Fitting a minibinder to a hemerythrin-like domain-containing protein

A phenylalanine on one of the target's helices was the landmark of this site, its ring surrounded by hydrophobic side chains from three binder helices. The target was a hemerythrin-like domain-containing protein, and the binder a helical miniprotein of 90 residues. All structures and binding effects here were computed, and experiments would be needed to confirm them.

Target sequence: MVIRESGLLFRGYNLVHAKYHQTSDNGIDPDLRSGLLTALLNFAESAFSMNKVEYFEMKKFVISFIQDSILAHDSPEEEILIVYAIMDKERKIDKHISKVIVPSLKKVAQAFKRKYNGQNLSEISKFLEFKSTLAAIFGSDTKTVDQKLKGTFF

Starting binder sequence: SELFRRFLEVFRELGLGGESPREILEGLARALVRGSRKPGVSERQVRRAFRLLKELVREALGDDPDYEDYVRIADEALRESLEAVRRRRQ

Co-folded model of the target and the binder:
Amino acid sequence: MVIRESGLLFRGYNLVHAKYHQTSDNGIDPDLRSGLLTALLNFAESAFSMNKVEYFEMKKFVISFIQDSILAHDSPEEEILIVYAIMDKERKIDKHISKVIVPSLKKVAQAFKRKYNGQNLSEISKFLEFKSTLAAIFGSDTKTVDQKLKGTFF
Amino acid sequence: SELFRRFLEVFRELGLGGESPREILEGLARALVRGSRKPGVSERQVRRAFRLLKELVREALGDDPDYEDYVRIADEALRESLEAVRRRRQ
Repeated sequence: MVIRESGLLFRGYNLVHAKYHQTSDNGIDPDLRSGLLTALLNFAESAFSMNKVEYFEMKKFVISFIQDSILAHDSPEEEILIVYAIMDKERKIDKHISKVIVPSLKKVAQAFKRKYNGQNLSEISKFLEFKSTLAAIFGSDTKTVDQKLKGTFF
Repeated sequence: SELFRRFLEVFRELGLGGESPREILEGLARALVRGSRKPGVSERQVRRAFRLLKELVREALGDDPDYEDYVRIADEALRESLEAVRRRRQ
């Protein structure tokens, strides 16, 4: 299973978005992606409350996400932080998402908060350096079979 | 109502992108079935979740010729979810 994209959303905008591979299709339009993630989160929260719903299968892809919270410098209260991964649709993904992807999403949230909680979250250019942390946390799930074989031998 | 309006917008946009209402509904229903298997989820919560889903279907797809099929998909997923909760309590 290969993660194609991952990122963090805050107040409807991307703090970070990383694209690791081009999908066989063009993927989800960025504005539709933000709207979809917000709608899916709101639905999941209304139905079961926090983090009971881990992913949605669509026609061509799977979106996994979690909700966490983060404090911005201009607010007295923590606000919703969405962390997500978009991957190709493959059979029998449920176990991998529960055991690997969701825990990795939680690690991403914690790593981001550890570095940036309480800061100005509108200065998104400084978050470009976090893309390497995203890739490292997901590890081999961002790599094709060929990339995994190269990394093993080199 | 804000939730339902957002979903109506998303359904329309995904339809333009090639996703069908049936595929979206199946994805939502399957997500609720998986959610119902999590610890601490009660039968009352499951019934509330599927009431919300069916209300969304009615508002967004109530005029769709396949509406009865959509309701059937939701009801089957509800039954599966209730069975999962009941097995956990045993």

That landmark, target Phe43, met binder Leu3, Phe7, Leu28, Leu32 and Leu53. Nearby, the binder's second helix and adjoining loops lay along the target segment from Lys52 to Lys59. Each mutant changed the binder and was compared with the incumbent, the best design up to that point.

The first mutant combined Arg34→Glu in helix 2 with Val46→Leu in helix 3, and scored far below the starting design. Arg34 had rested against target Tyr55 and hydrogen-bonded to it, including to its backbone, while Val46 had grazed target Phe48. The mutant could not be placed reliably, so its contacts were unknown. Repulsion between Glu34 and target Glu57 or Asp94 was plausible, but the leucine could also have been responsible.

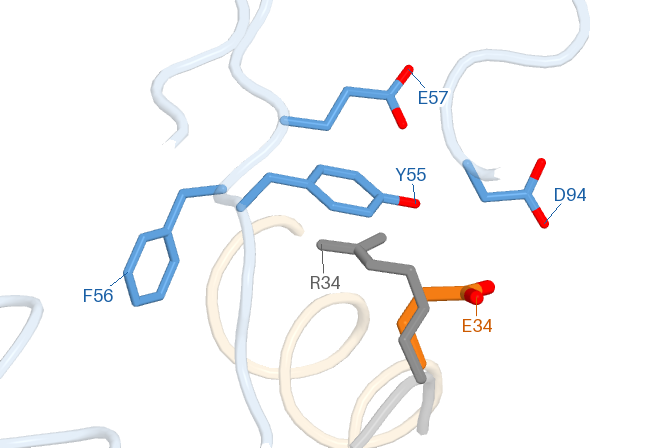
Arg34→Glu near target Tyr55, Glu57 and Asp94, with the old side chain gray, the new one orange and target residues blue. The close-ups each come from a single predicted structure, whose polar contacts are dashed; some don't hold up in repeat predictions, and the text doesn't count them.

Glu19→Thr, in the loop after helix 1, was predicted to bind more weakly. The glutamate had lain against target Met58 and Lys59 and hydrogen-bonded to the Lys59 backbone. Threonine only brushed Met58, and binder Arg48 lost its bond to the target Ala47 backbone. Threonine branches close to the main chain, which may have suited this loop poorly.

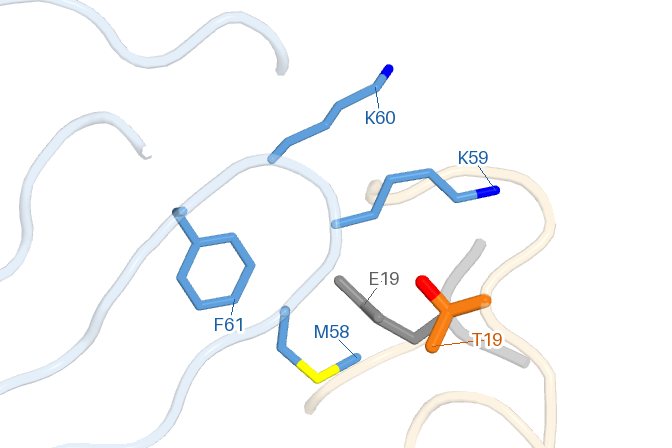
Glu19→Thr beside target Met58, Lys59 and Lys60.

The calculation disfavored the helix 2 pair Glu23→Met and Arg34→Phe. Methionine kept the contact with target Lys59 but removed a complementary charge. Phenylalanine touched target Tyr55, Asp94 and Ser98 without the arginine's hydrogen bonds, and binder Leu28 came away from target Phe43. The two greasy side chains may have been poor partners for these partly polar surroundings.

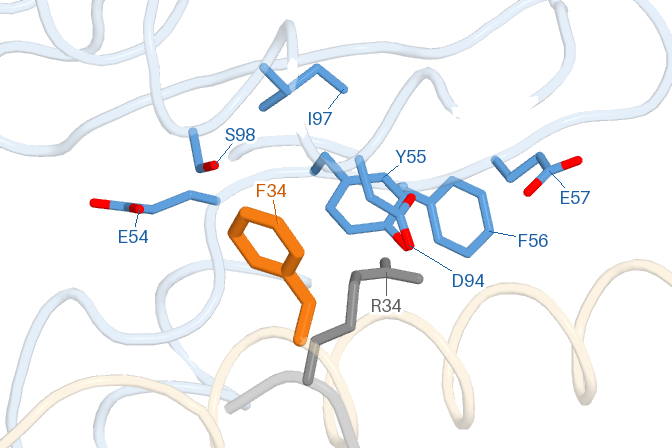
Arg34→Phe among target Tyr55, Asp94 and Ser98.

Val46→Gly with Ala49→Val, both in helix 3, scored below the incumbent. Glycine gave up the light contact with target Phe48, while Val49 met target Ala47 and Phe48 just as alanine had. Binder Arg30 and Arg34 gained salt bridges to target Glu57, but Arg30 also approached the like charge of target Lys89, and binder Leu28 left target Phe56. Both new residues favor helices less than alanine does, so the helix itself may have suffered.

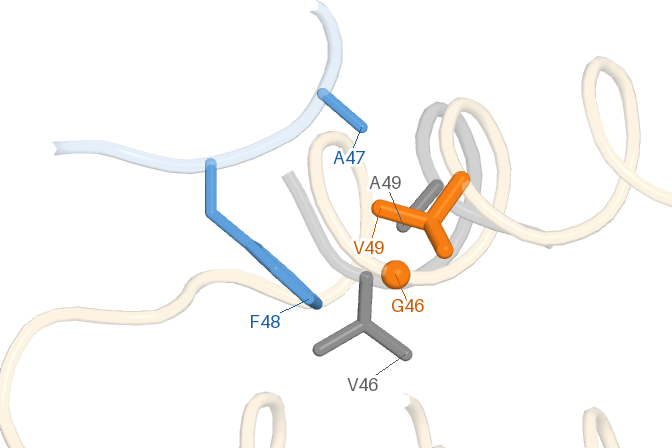
Ala49→Val and Val46→Gly opposite target Ala47 and Phe48.

Glu13→Asn in helix 1 was predicted to be harmless but was not kept. Glutamate had leaned on target Leu32, whereas asparagine touched target Leu36 and hydrogen-bonded to the Gly35 backbone. Binder Val10 and Leu14 gained contacts along the same target helix while binder Leu3 lost target Asn42 and Phe43, so the gains and losses may have cancelled.

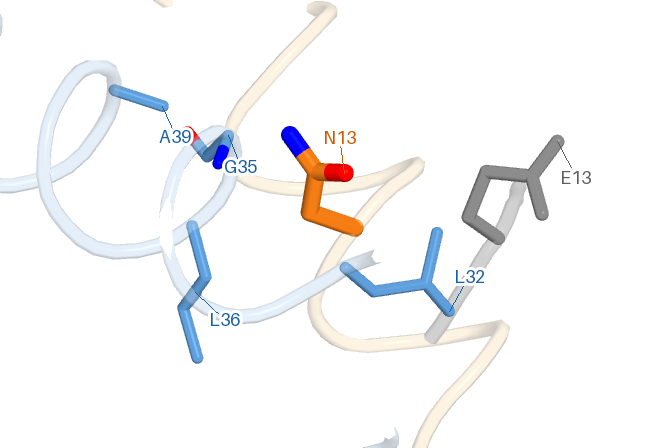
Glu13→Asn near target Leu32, Gly35 and Leu36, with the old binder laid onto the new pose.

Leu14→Val in helix 1, together with Arg34→Thr, scored about level with the incumbent, which stayed. Valine barely reached target Leu32, and threonine kept contact with target Tyr55 without hydrogen-bonding to it. Binder Lys38 picked up a hydrogen bond to target Ser98. The arginine's bonds therefore looked dispensable here, and their loss alone was an unlikely explanation for the earlier results at position 34.

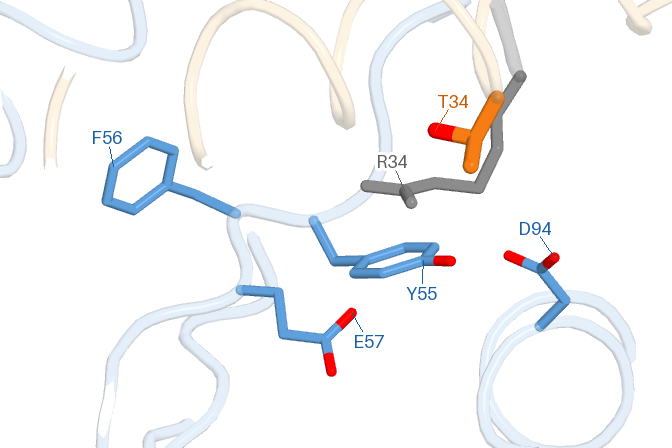
Arg34→Thr next to target Tyr55, Phe56 and Glu57.

Arg6→Asp and Glu9→Leu, both in helix 1, were together predicted to bind more tightly. Arg6 had only skimmed target Gly35 and Thr38, and Glu9 had made no lasting contact. Now Asp6 sat against target Ala39 and hydrogen-bonded to Asn42, whose amide can donate to a carboxylate. Leu9 covered target Gly35, where the absent side chain leaves room for a neighbor. Binder Val10 also took over target Ala39 and Leu40 from binder Phe7. Both mutations entered the incumbent.

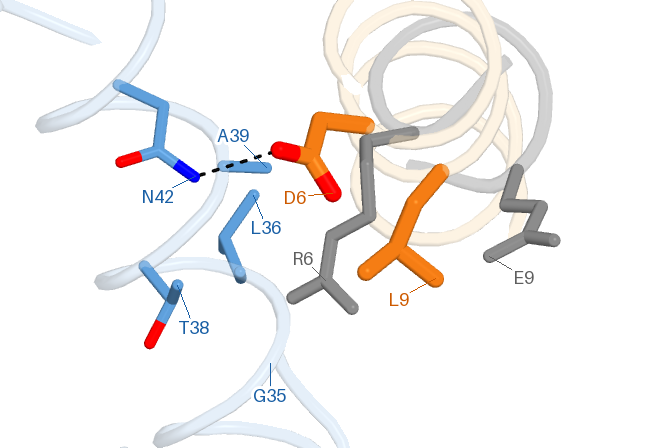
Arg6→Asp and Glu9→Leu along target Gly35, Ala39 and Asn42.

Gly17→Asp at the end of helix 1, with Leu78→Tyr in helix 4, scored far below this new incumbent. Glycine had hardly touched target Lys60, and aspartate formed a salt bridge with it. However, the Asp6 hydrogen bond and the Leu9 contact disappeared, suggesting that helix 1 had shifted. Neither residue at position 78 held the target, so any effect there was probably indirect. A new salt bridge did not guarantee a better design.

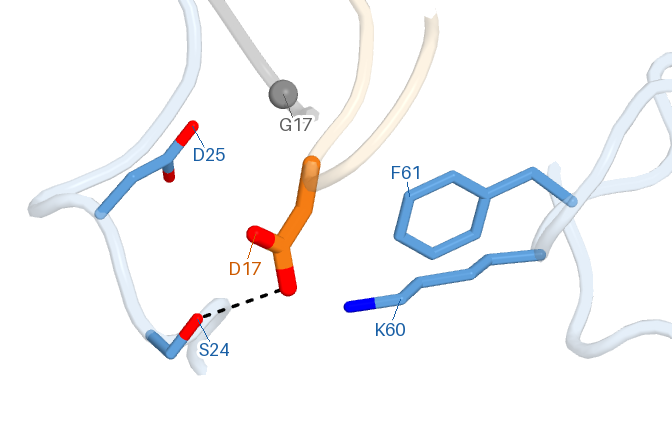
Gly17→Asp near target Asp25 and Lys60, with the old binder superimposed on the new pose.

Ala31→Gly in helix 2 was predicted to be helpful. The alanine methyl had pressed on target Phe56, whereas glycine only lightly touched target Val53, Tyr55 and Phe56, and binder Leu32 gained contact with target Ala47. Glycine usually costs helix stability, but removing the methyl may have let this helix settle closer to the target. The mutation was carried forward.

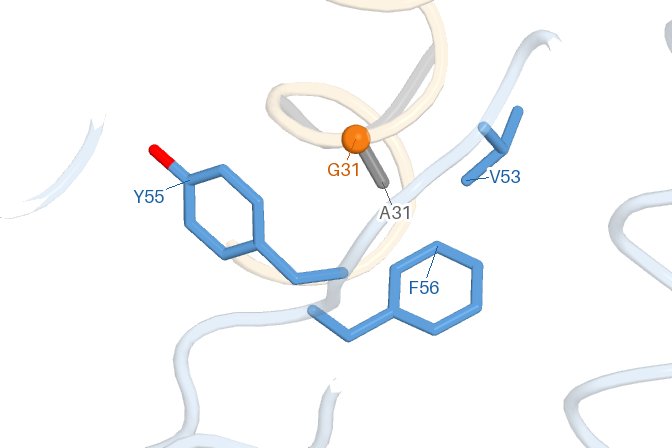
Ala31→Gly facing target Val53, Tyr55 and Phe56.

Ser36→Asn in helix 2 and Lys38→Glu in the following loop were strongly disfavored. Asparagine touched target Phe48 as serine had. Glu38 still lay against target Lys52 but lost the lysine's salt bridge to target Glu54, and binder Leu32 and Val46 lost target Ala47 and Phe48, respectively. Placing an acid near Glu54 was the likelier cause, although it was not tested alone.

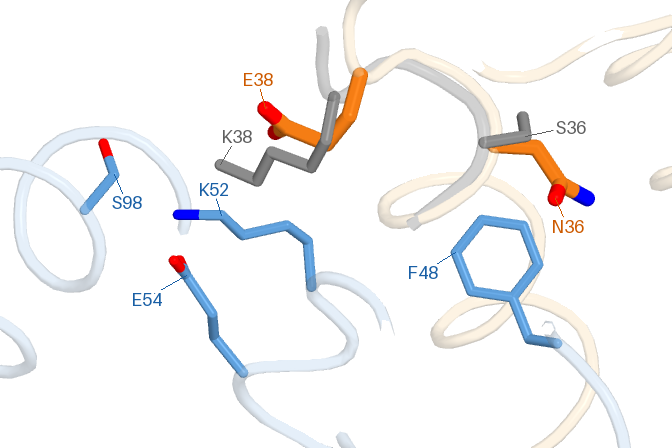
Lys38→Glu and Ser36→Asn near target Phe48, Lys52 and Glu54.

Leu3→Gln in helix 1 with Ile24→Thr in helix 2 was predicted to weaken binding. Leu3 had covered target Asn42, Phe43 and Ser46, and Ile24 had just reached target Met58. Neither polar replacement held a stable contact, and binder Asp6 and Leu9 lost their partners too. Removing these hydrophobic side chains probably loosened the start of helix 1.

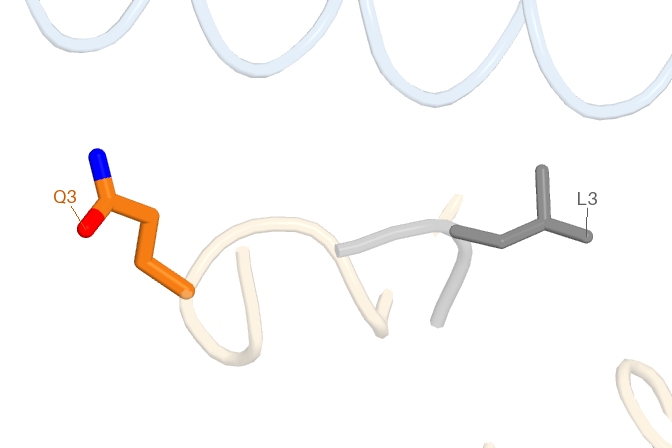
Leu3→Gln, with the old binder laid onto the new pose and no target residue close enough to draw.

Glu13→Val and Gly17→Phe, a turn apart in helix 1, scored above the incumbent. Valine touched target Leu36 as well as Leu32, which the glutamate had already reached. Phenylalanine exchanged the glycine's backbone hydrogen bond to target Lys60 for contact with target Ile28. Both put nonpolar surface against aliphatic side chains, a reasonable source of the gain, though their shares could not be separated. Both were retained.

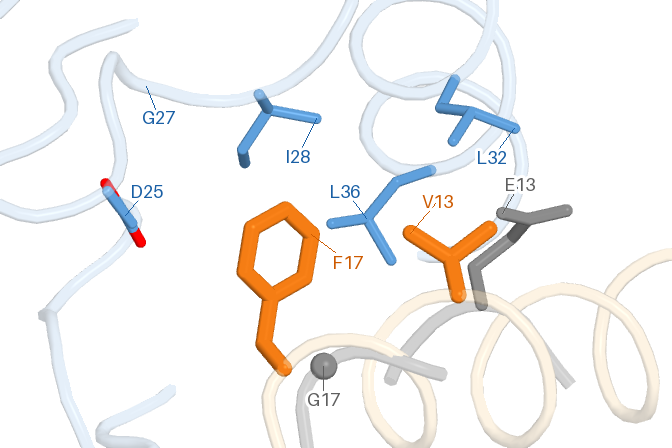
Glu13→Val and Gly17→Phe against target Ile28, Leu32 and Leu36.

Glu19→Asn made little difference to predicted binding and was set aside. Asparagine preserved the hydrogen bond to the target Lys59 backbone but no longer lay against Met58 and Lys59. Neither the glutamate's charge nor its length appeared necessary in this loop.

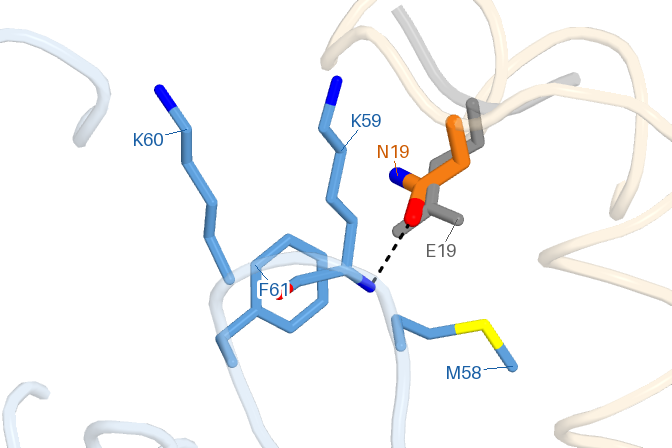
Glu19→Asn alongside target Met58 and Lys59.

Asp6→Glu also scored about the same, and aspartate stayed. The longer acid kept the contact with target Ala39 and the hydrogen bond to Asn42, and now rested against Asn42 as well. Binder Gly18 lost its backbone bond to target Lys59, among other small shifts. Either carboxylate seemed able to serve here.

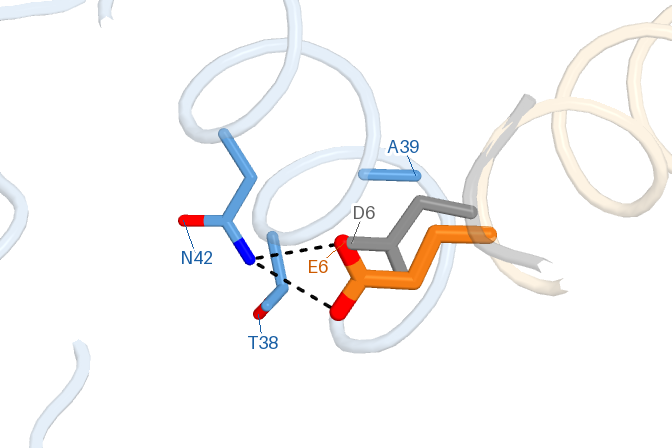
Asp6→Glu by target Thr38, Ala39 and Asn42.

Asp6→Arg with Val13→Leu was predicted to be harmful. The restored arginine touched target Ala39 but made no hydrogen bond to Asn42, while leucine met the same target Leu32 and Leu36 as valine. The result was consistent with a preference for an acid at position 6, though the larger leucine might have contributed.

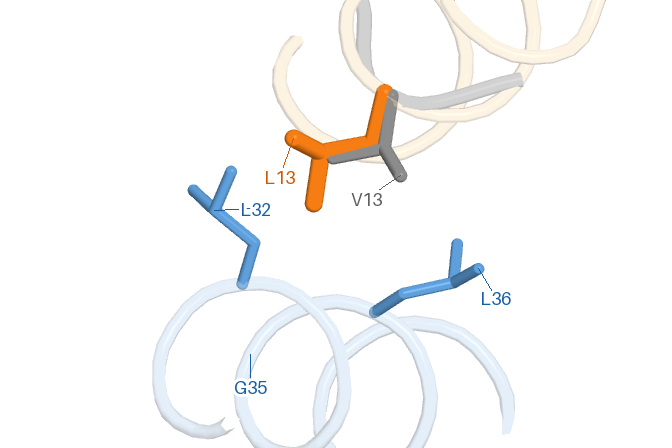
Val13→Leu near target Leu32, Gly35 and Leu36.

Leu9→Glu with Glu19→Ser was neither favored nor disfavored, leaving the incumbent in place. Glu9 touched target Ala39 where leucine had touched Gly35, and Ser19 gave up the glutamate's hydrogen bond and Met58 contact, only grazing target Lys59. Leu9 thus seemed optional, pointing to Asp6 as the likelier contributor to their joint gain. Because serine was tolerated, lost contacts alone did not explain the threonine result at position 19.

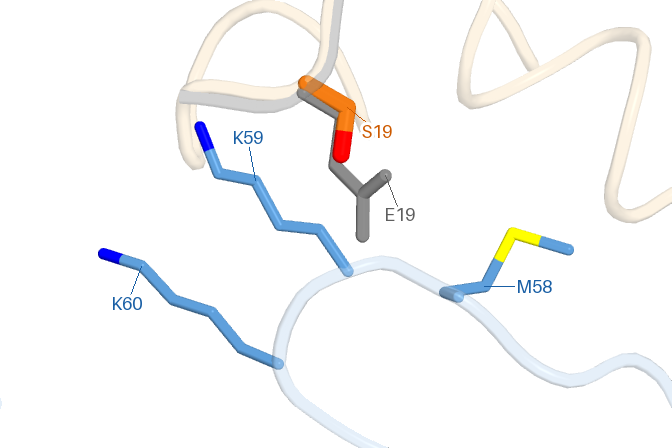
Glu19→Ser close to target Met58, Lys59 and Lys60.

Val10→Phe in helix 1 with Val46→Met was predicted to bind much more weakly. Phe10 met the same target Leu36, Ala39 and Leu40 as valine, and Met46 still met target Phe48. Elsewhere, binder Leu3, Leu9 and Leu14 lost target Ser46, Gly35 and Met58, respectively. Extra bulk in already filled spaces may have pushed the surfaces apart, though either mutation could have been responsible.

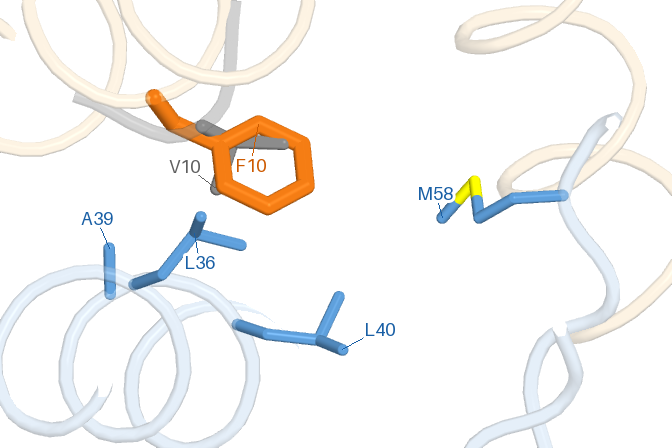
Val10→Phe amid target Leu36, Ala39 and Leu40.

The best design overall carried Arg6→Asp, Glu9→Leu, Glu13→Val, Gly17→Phe and Ala31→Gly. It scored far above the starting design, and its interface was predicted with confidence.

Final binder sequence: SELFRDFLLVFRVLGLFGESPREILEGLARGLVRGSRKPGVSERQVRRAFRLLKELVREALGDDPDYEDYVRIADEALRESLEAVRRRRQ

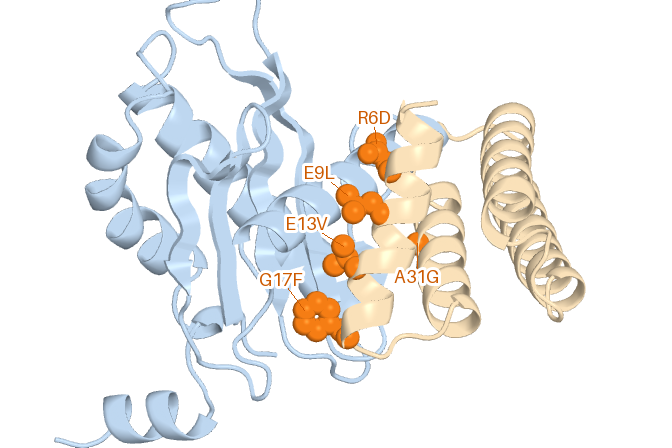
The whole final complex, with the target pale blue, the binder pale orange and side chains that differ from the start as orange spheres.

For this target, the predictions favored a hydrophobic center, with binder Phe7, Leu28, Leu32, Leu53 and Leu56 around target Phe43. They favored a nonpolar stripe along helix 1, in which Leu3 lay by target Asn42 and Ser46, while Val10, Val13, Leu14 and Phe17 covered target Ile28, Leu32, Leu36 and Leu40. Binder position 31 did better with glycine than alanine opposite target Phe56. Among polar contacts, the favored designs had an acid at binder position 6 for target Asn42 and a lysine at 38 for target Glu54. Binder positions 9 and 19 were more forgiving, apart from threonine at 19.

The changes to avoid, mostly inferred from paired mutations, were acids at binder positions 17, 34 and 38, polar replacements for Leu3 and Ile24, and extra bulk at position 10. Val46 beside target Phe48 was best left alone, since every mutant that replaced it with a larger or smaller residue was disfavored by the calculation.